The target, an HPt domain-containing protein from Notoacmeibacter: MILARKIQSVAFDRPGGERCAKSKGRPIDLDHLSEQTFGDRALGEEVLRLFCTQVQQSAASLKHASSEERHFLAHALKGSARGVGAMDLADVAARLESDRDNDQALGELFTEIERVQEFCASILR

The starting design, a 65-residue minibinder: SAEEEARETRRRIRRLRRRLRRMMRRYGEEAGRPFGFFMFLIEHVLRLLGDDEEEEEEEEEEEEE

The two are predicted to dock like this:
Amino acid sequence: MILARKIQSVAFDRPGGERCAKSKGRPIDLDHLSEQTFGDRALGEEVLRLFCTQVQQSAASLKHASSEERHFLAHALKGSARGVGAMDLADVAARLESDRDNDQALGELFTEIERVQEFCASILR
Amino acid sequence: SAEEEARETRRRIRRLRRRLRRMMRRYGEEAGRPFGFFMFLIEHVLRLLGDDEEEEEEEEEEEEE
Repeated sequence: MILARKIQSVAFDRPGGERCAKSKGRPIDLDHLSEQTFGDRALGEEVLRLFCTQVQQSAASLKHASSEERHFLAHALKGSARGVGAMDLADVAARLESDRDNDQALGELFTEIERVQEFCASILR
Repeated sequence: SAEEEARETRRRIRRLRRRLRRMMRRYGEEAGRPFGFFMFLIEHVLRLLGDDEEEEEEEEEEEEE
């Protein structure tokens, strides 16, 4: 039985008009991650630890990154975030990838990285 | 120390890499898409952490014994 947790899907009825900013859920879609890891909880945790390590190291590198380094790191973060189910981070990374001199997107990326790190710390204990 | 923590993290990731390679070999190509993504993530993170071939060779020798 794969009952990691019932989805607290608070009425995300589909489109659009009712969705408010505070209904942003967790930074990582754990159901997506579970599907990617075949329901294997130990594997899912290892993959999540890898992603957390990636975002931590990427944030450190981004503080001093050139425009080309920003593009490289943003591209990798976009792909990884989509793979693990961190869709908000993936969206911000995609914007930085397409406009690597965009300091606002860079700042937003740091914010999403912090969200991911805090989330991972709360569940990987 | 931060250096020691990074070294231990690289070792854990290399062990995961070996485990995943064995799982891919056992399940074949049909289960390969998620594993391809996992392998990419592993290799990328090892590069970010300063992958060290000498370190990896030492681990392999110890495990063979």

The site was mostly helical. Target Leu43, Val47, Leu50 and Phe51 offered a hydrophobic surface, accompanied by polar Gln36, Gln54 and Gln57, the small residues Ala76, Gly79, Ser80 and Gly83, and Phe38 in a loop. The binder met this site with two helices, the second supplying most of the contact. All structures and binding outcomes here were predicted from models, not measured.

## Step 1: Ile13→Met

The change was Ile13→Met, and the predicted verdict was strongly destabilizing for binding. Both side chains lay against target Leu50 from the first helix, so the contacts did not explain the loss. Possibly the rigid, branched isoleucine fitted better than flexible methionine. The starting design remained the template, the best design so far.

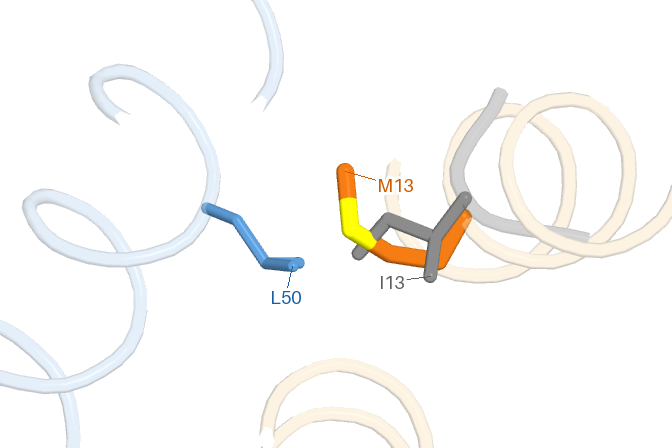
Ile13→Met beside target Leu50, with the old side chain gray, the new one orange and the target blue. Throughout, dashed lines are the polar contacts of just the one model drawn; some don't hold up in repeat predictions, and the text doesn't count them.

## Step 2: Positions 16, 37 and 49

Between the template and the variant with Leu16→Arg, Phe37→Tyr and Leu49→Phe, the better predicted binder was the template, by far. Binder Leu16 had touched target Glu46, Phe37 had covered target Ser80, Gly83 and Val84, and Leu49 had met target Thr53 and Gln57. The variant could not be placed reliably, leaving the cause unresolved.

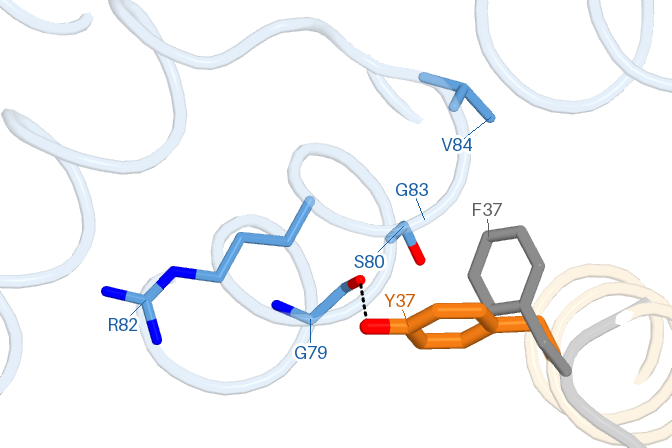
Phe37→Tyr near target Ser80, Gly83 and Val84.

## Step 3: Positions 12, 35 and 37

When Arg12→Glu, Phe35→Tyr and Phe37→Glu were introduced, predicted binding weakened sharply, with no dependable pose. Reversing the charge at 12 might have relieved repulsion from target Arg49, but any benefit was perhaps outweighed by making both phenylalanine sites more polar.

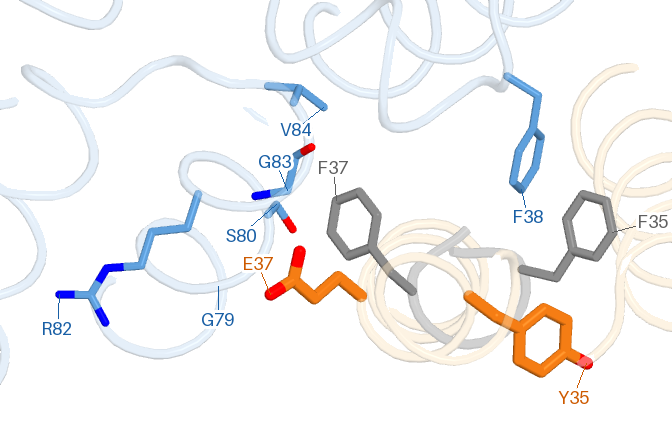
Phe37→Glu and Phe35→Tyr with target Phe38, Ser80, Gly83 and Val84.

## Step 4: Positions 13, 34 and 41

Ile13→Trp, Pro34→Asp and Leu41→Val together were computed to be highly destabilizing for binding. Binder Ile13 and Leu41 had shared target Leu50, while Pro34 had touched target Phe38. Resizing the first pair and putting a charge near the ring may have spoiled the fit, although the new arrangement was uncertain.

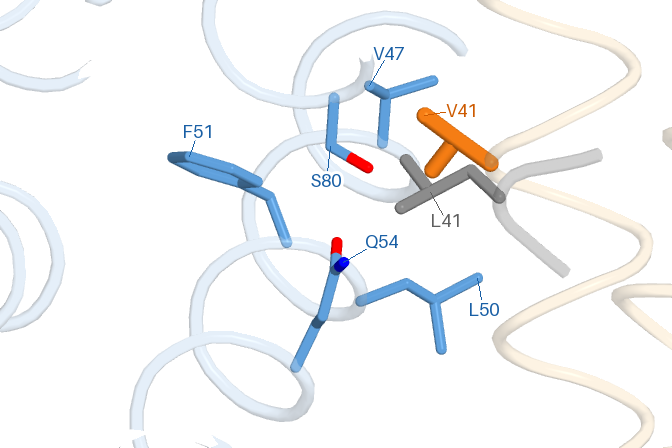
Leu41→Val among target Val47, Leu50, Phe51, Gln54 and Ser80.

## Step 5: Phe35→Ser

Of the template and the Phe35→Ser variant, the template was predicted to bind far better. Binder Phe35 had rested against target Phe38, and with serine no trustworthy pose emerged. A small hydroxyl side chain probably could not replace the ring's packing.

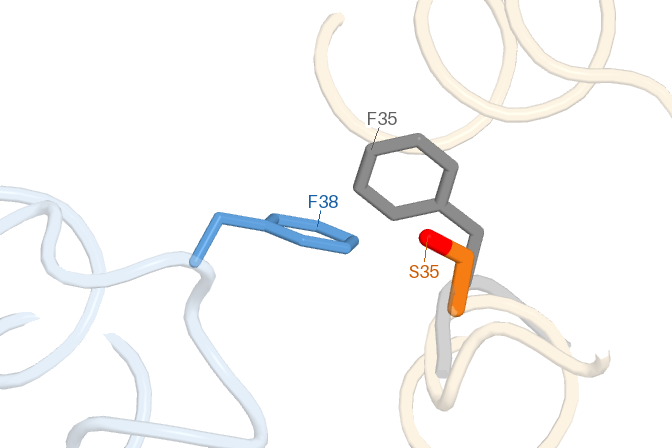
Phe35→Ser beside target Phe38.

## Step 6: Positions 8, 17 and 27

With Glu8→Arg, Arg17→Val and Tyr27→His introduced, predicted binding improved, and this variant became the template. Positions 8 and 17 had no consistent target contact before or after, whereas His27, unlike the tyrosine, reached target Phe38. Binder Met23 and Glu30 joined it there, and Pro34 moved from that ring to target Gln36. Binder Leu16 loosened from target Glu46, and Phe37 from target Ser80. Better enclosure of the loop's ring plausibly drove the gain, but no single change could be credited.

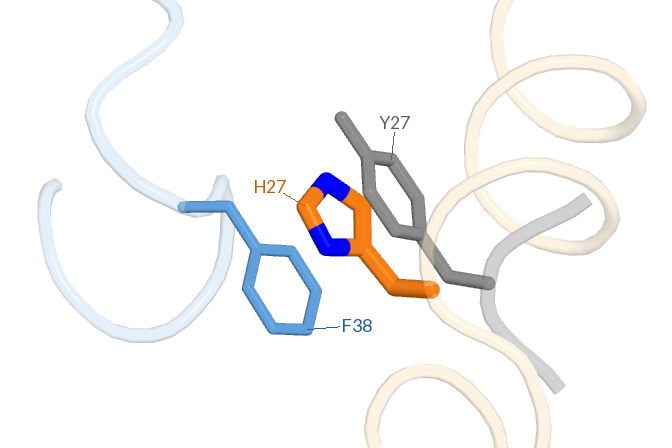
Tyr27→His beside target Phe38, with the old binder overlaid on the new pose.

## Step 7: Glu30→Gln

The change was Glu30→Gln, and the predicted verdict was about neutral, so the template stayed. Both residues leaned on target Phe38, suggesting that their similar shape mattered more than charge.

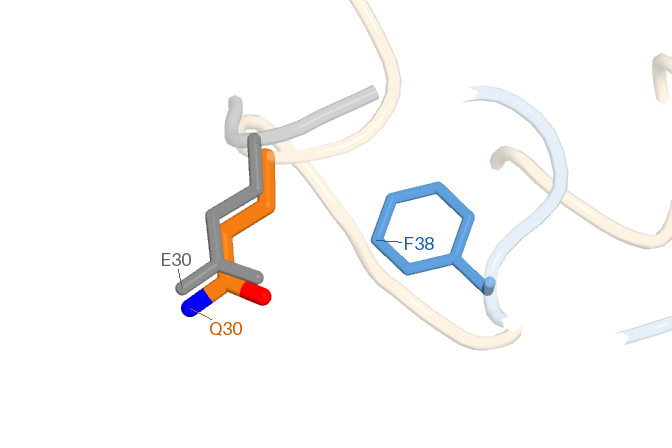
Glu30→Gln beside target Phe38.

## Step 8: Phe37→Asn

Of the template and the Phe37→Asn variant, the better predicted binder was the variant, which was carried forward. Asparagine kept the contact with target Gly83 and added a hydrogen bond to target Gln36, while binder Arg19 gained contact with target Leu43. A compact amide seemed to suit this spot by offering the glutamine a polar partner.

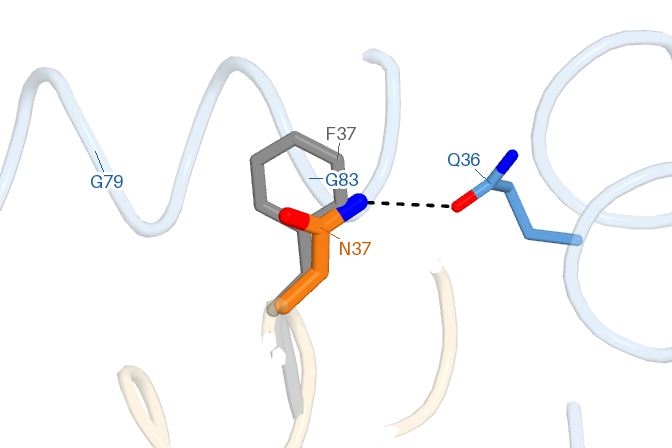
Phe37→Asn with target Gln36, Gly79 and Gly83.

## Step 9: Pro34→Gln

When Pro34→Gln was introduced, modelled binding weakened. Glutamine touched target Gln36, as proline had, and also reached target Phe38, but binder Asn37 lost its hydrogen bond to Gln36. Proline's rigidity may have helped align that bond, and the extra contact apparently did not compensate.

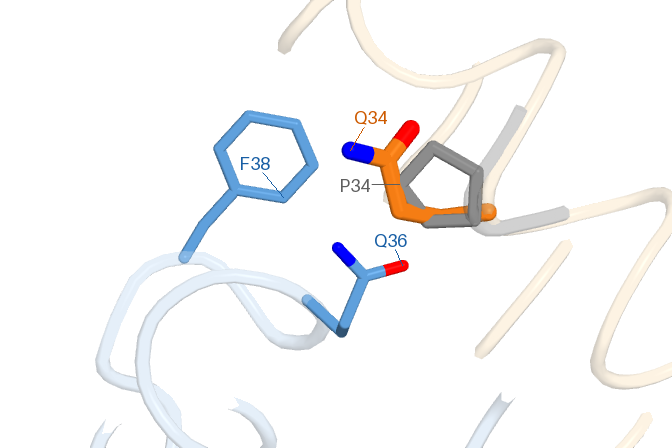
Pro34→Gln near target Gln36 and Phe38.

## Step 10: Leu48→His

Leu48→His was predicted to be destabilizing for binding. Leucine had spanned target Gln54 and Gln57, whereas histidine retained only Gln57. Glutamines have nonpolar methylene groups below their amides, and leucine probably matched these better than a flat, polar ring did.

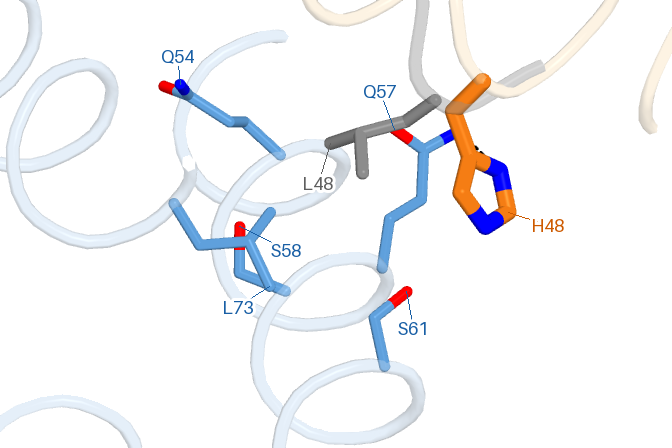
Leu48→His near target Gln54, Gln57 and Leu73.

## Step 11: Positions 31, 38 and 41

Between the template and the variant with Ala31→Thr, Phe38→Ile and Leu41→Ala, predictions greatly favored the template. Binder Ala31 had adjoined target Phe38. The binder's own Phe38 had nestled among target Leu33, Gln36, Thr37 and Val47, and its Leu41 among target Leu50, Phe51, Gln54 and Ser80. Shrinking both probably hollowed out the interface, though no reliable pose confirmed this.

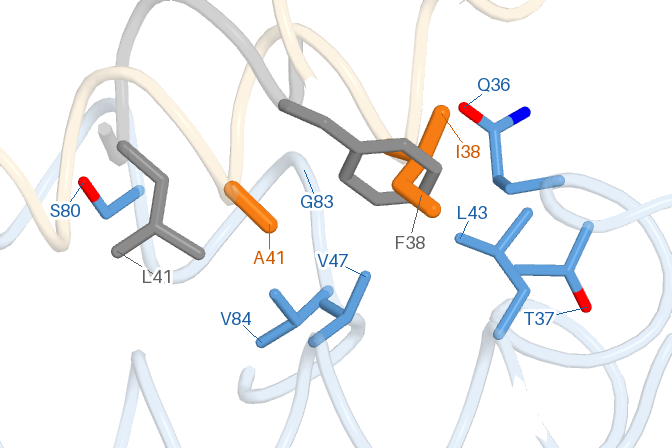
Phe38→Ile and Leu41→Ala near target Gln36, Thr37, Val47 and Ser80, overlaid on the template's pose.

## Step 12: Positions 27, 40 and 45

With His27→Trp, Phe40→Tyr and Val45→Phe introduced, computed binding fell steeply. Binder His27 had met target Phe38, Phe40 had lain over target Ala76, Gly79 and Ser80, and Val45 against target Leu50 and Gln54. Every replacement was larger, so crowding was plausible, but the variant's placement was too uncertain to tell.

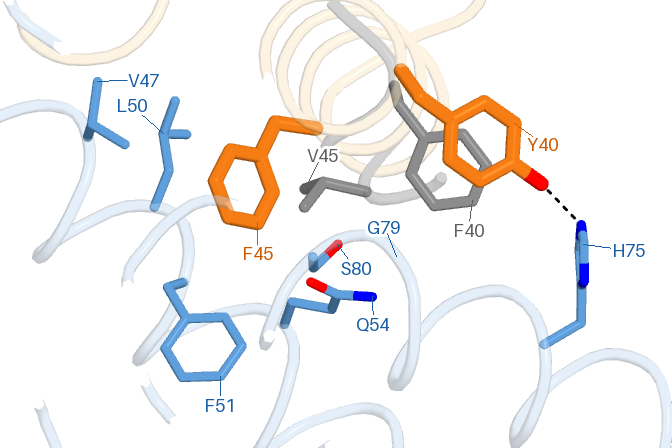
Val45→Phe and Phe40→Tyr with target Leu50, Gln54, Gly79 and Ser80.

## Step 13: Positions 16, 34 and 48

The changes were Leu16→Gly, Pro34→Gln and Leu48→Tyr, and the predicted verdict was severely destabilizing. The binder shifted, with position 48 leaving target Gln54 and Gln57 for target Phe72 and a hydrogen bond to target Glu69. Position 16 still only grazed the target, Gln34 merely brushed it, and binder Arg19 and Met23 lost their hold on target Leu43 and Phe38. Glycine may also have loosened the first helix.

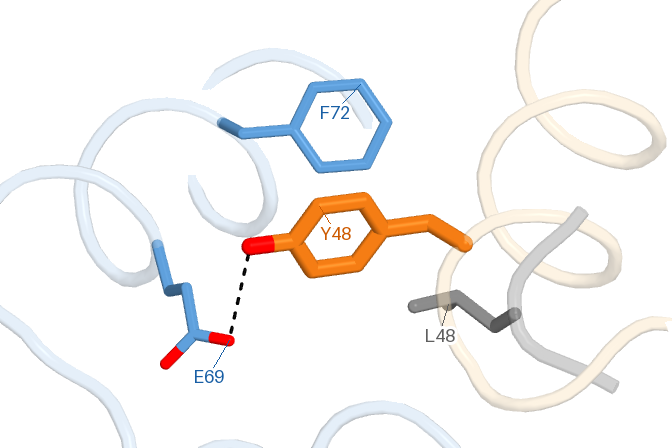
Leu48→Tyr with target Glu69 and Phe72, the old binder overlaid on the new pose.

## Step 14: Positions 33, 41 and 42

Of the template and the variant with Arg33→Lys, Leu41→Pro and Ile42→Val, the template was expected to bind much better. Position 33 still lacked a consistent partner, and 42 kept target Leu50. Pro41 retained target Ser80 but gave up target Leu50, Phe51 and Gln54. Since proline also disrupts helices, it was the likeliest cause, though untested alone.

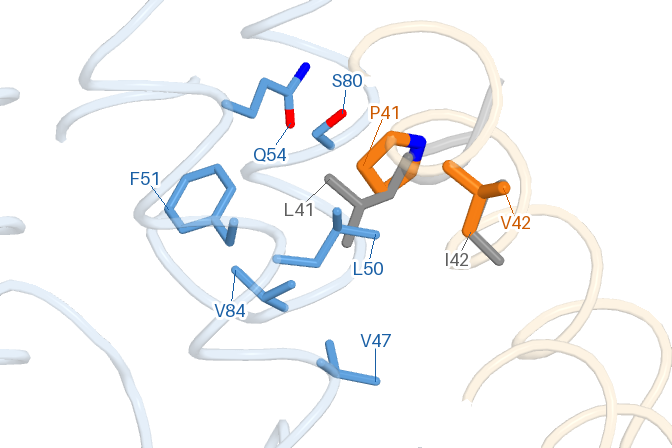
Leu41→Pro and Ile42→Val near target Leu50, Phe51, Gln54 and Ser80.

## Step 15: Positions 23, 45 and 47

When Met23→Trp, Val45→Leu and Arg47→Val were introduced, predicted binding weakened. Trp23 kept target Phe38, reached target Leu43 and hydrogen-bonded to the backbone of target Thr37. Leu45 added target Thr53, and binder position 47 stayed on target Phe72. However, binder Leu41 lost target Gln54 and Ile42 lost target Leu50, suggesting that added bulk disturbed the central packing.

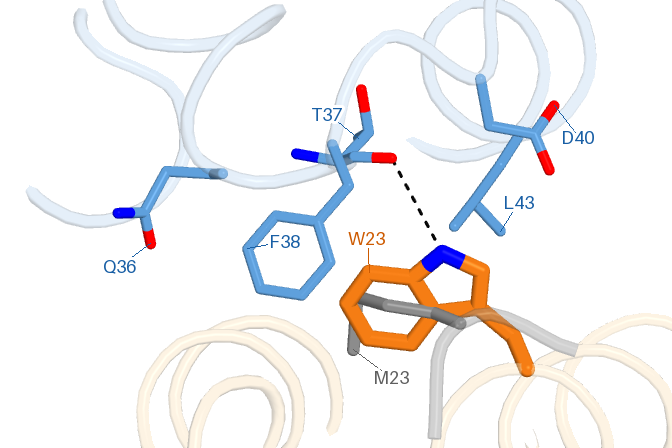
Met23→Trp near target Thr37, Phe38 and Leu43, the old binder overlaid on the new pose.

## Step 16: Positions 16, 44 and 48

Leu16→Arg, His44→Tyr and Leu48→Trp were together modelled as strongly destabilizing for binding. Arg16 formed a salt bridge with target Glu46 but approached the like-charged target Arg49. Tyr44 traded target Phe72 for Gln54, Gln57 and Leu73, while Trp48 hydrogen-bonded to target Gln57 and left Gln54. Binder Ile13 and Arg19 came off target Leu50 and Leu43, so the new bonds perhaps cost more in fit than they returned.

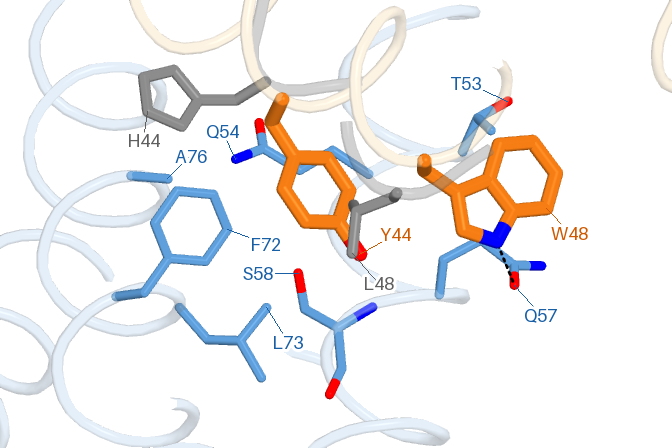
His44→Tyr and Leu48→Trp among target Gln54, Gln57, Phe72, Leu73 and Ala76.

## Step 17: Positions 16, 19 and 34

Between the template and the variant with Leu16→Tyr, Arg19→His and Pro34→Leu, the far better predicted binder was the template. Binder Leu16 had only skimmed the surface, while Arg19 had met target Leu43 and Pro34 target Gln36. Without a credible pose for the variant, contacts could not explain the loss.

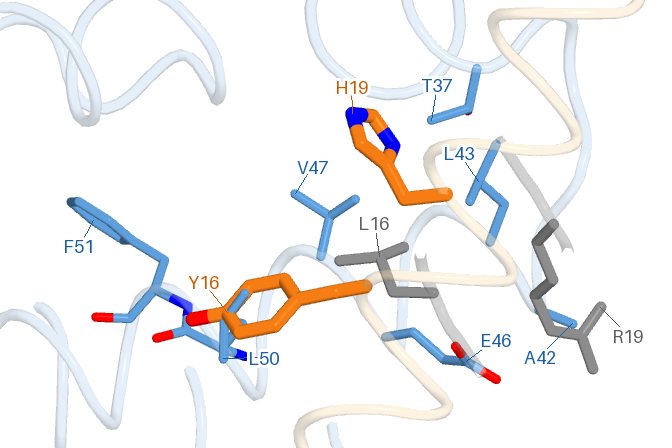
Leu16→Tyr and Arg19→His near target Leu43, Glu46 and Leu50, overlaid on the template's pose.

## What the predictions favored

The best design came from step 8 and carried Glu8→Arg, Arg17→Val, Tyr27→His and Phe37→Asn. It was predicted to bind far better than the start, with a confidently modelled interface.

Its sequence: SAEEEARRTRRRIRRLVRRLRRMMRRHGEEAGRPFGNFMFLIEHVLRLLGDDEEEEEEEEEEEEE

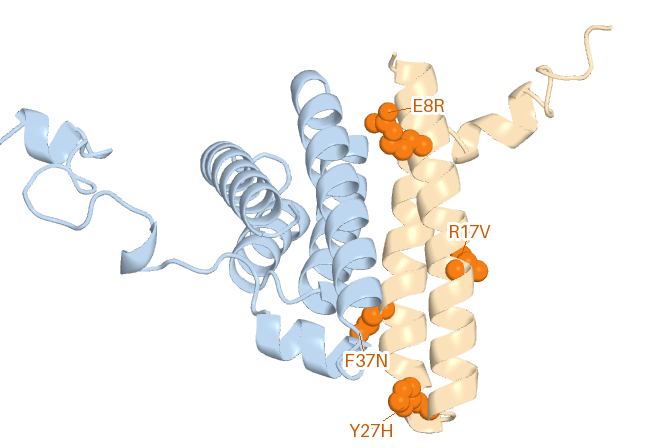
The final complex, with the target pale blue, the binder pale orange and the changed side chains as orange spheres.

The predictions favored a hydrophobic center on the binder's second helix: Phe38 near target Leu33 and Val47, Phe40 over the target's small residues, and aliphatic Leu41, Ile42 and Val45 around target Leu50. Single changes supported branched Ile13 on that same leucine, and Leu48 across target Gln54 and Gln57. Aromatic Phe35 mattered in the starting design, although it was not among the final contacts.

Near the target's loop, the models favored binder Met23, His27, Glu30 and Ala31 around target Phe38, with glutamine about as good at 30. For target Gln36, they preferred a small amide at binder position 37 with proline at 34.

They disfavored combinations that shrank binder Phe38 or Leu41, put glycine or proline mid-helix, or added bulky aromatics, though individual blame remained uncertain. New hydrogen bonds and salt bridges brought no predicted gain in variants that also gave up established packing on target Leu43 or Leu50.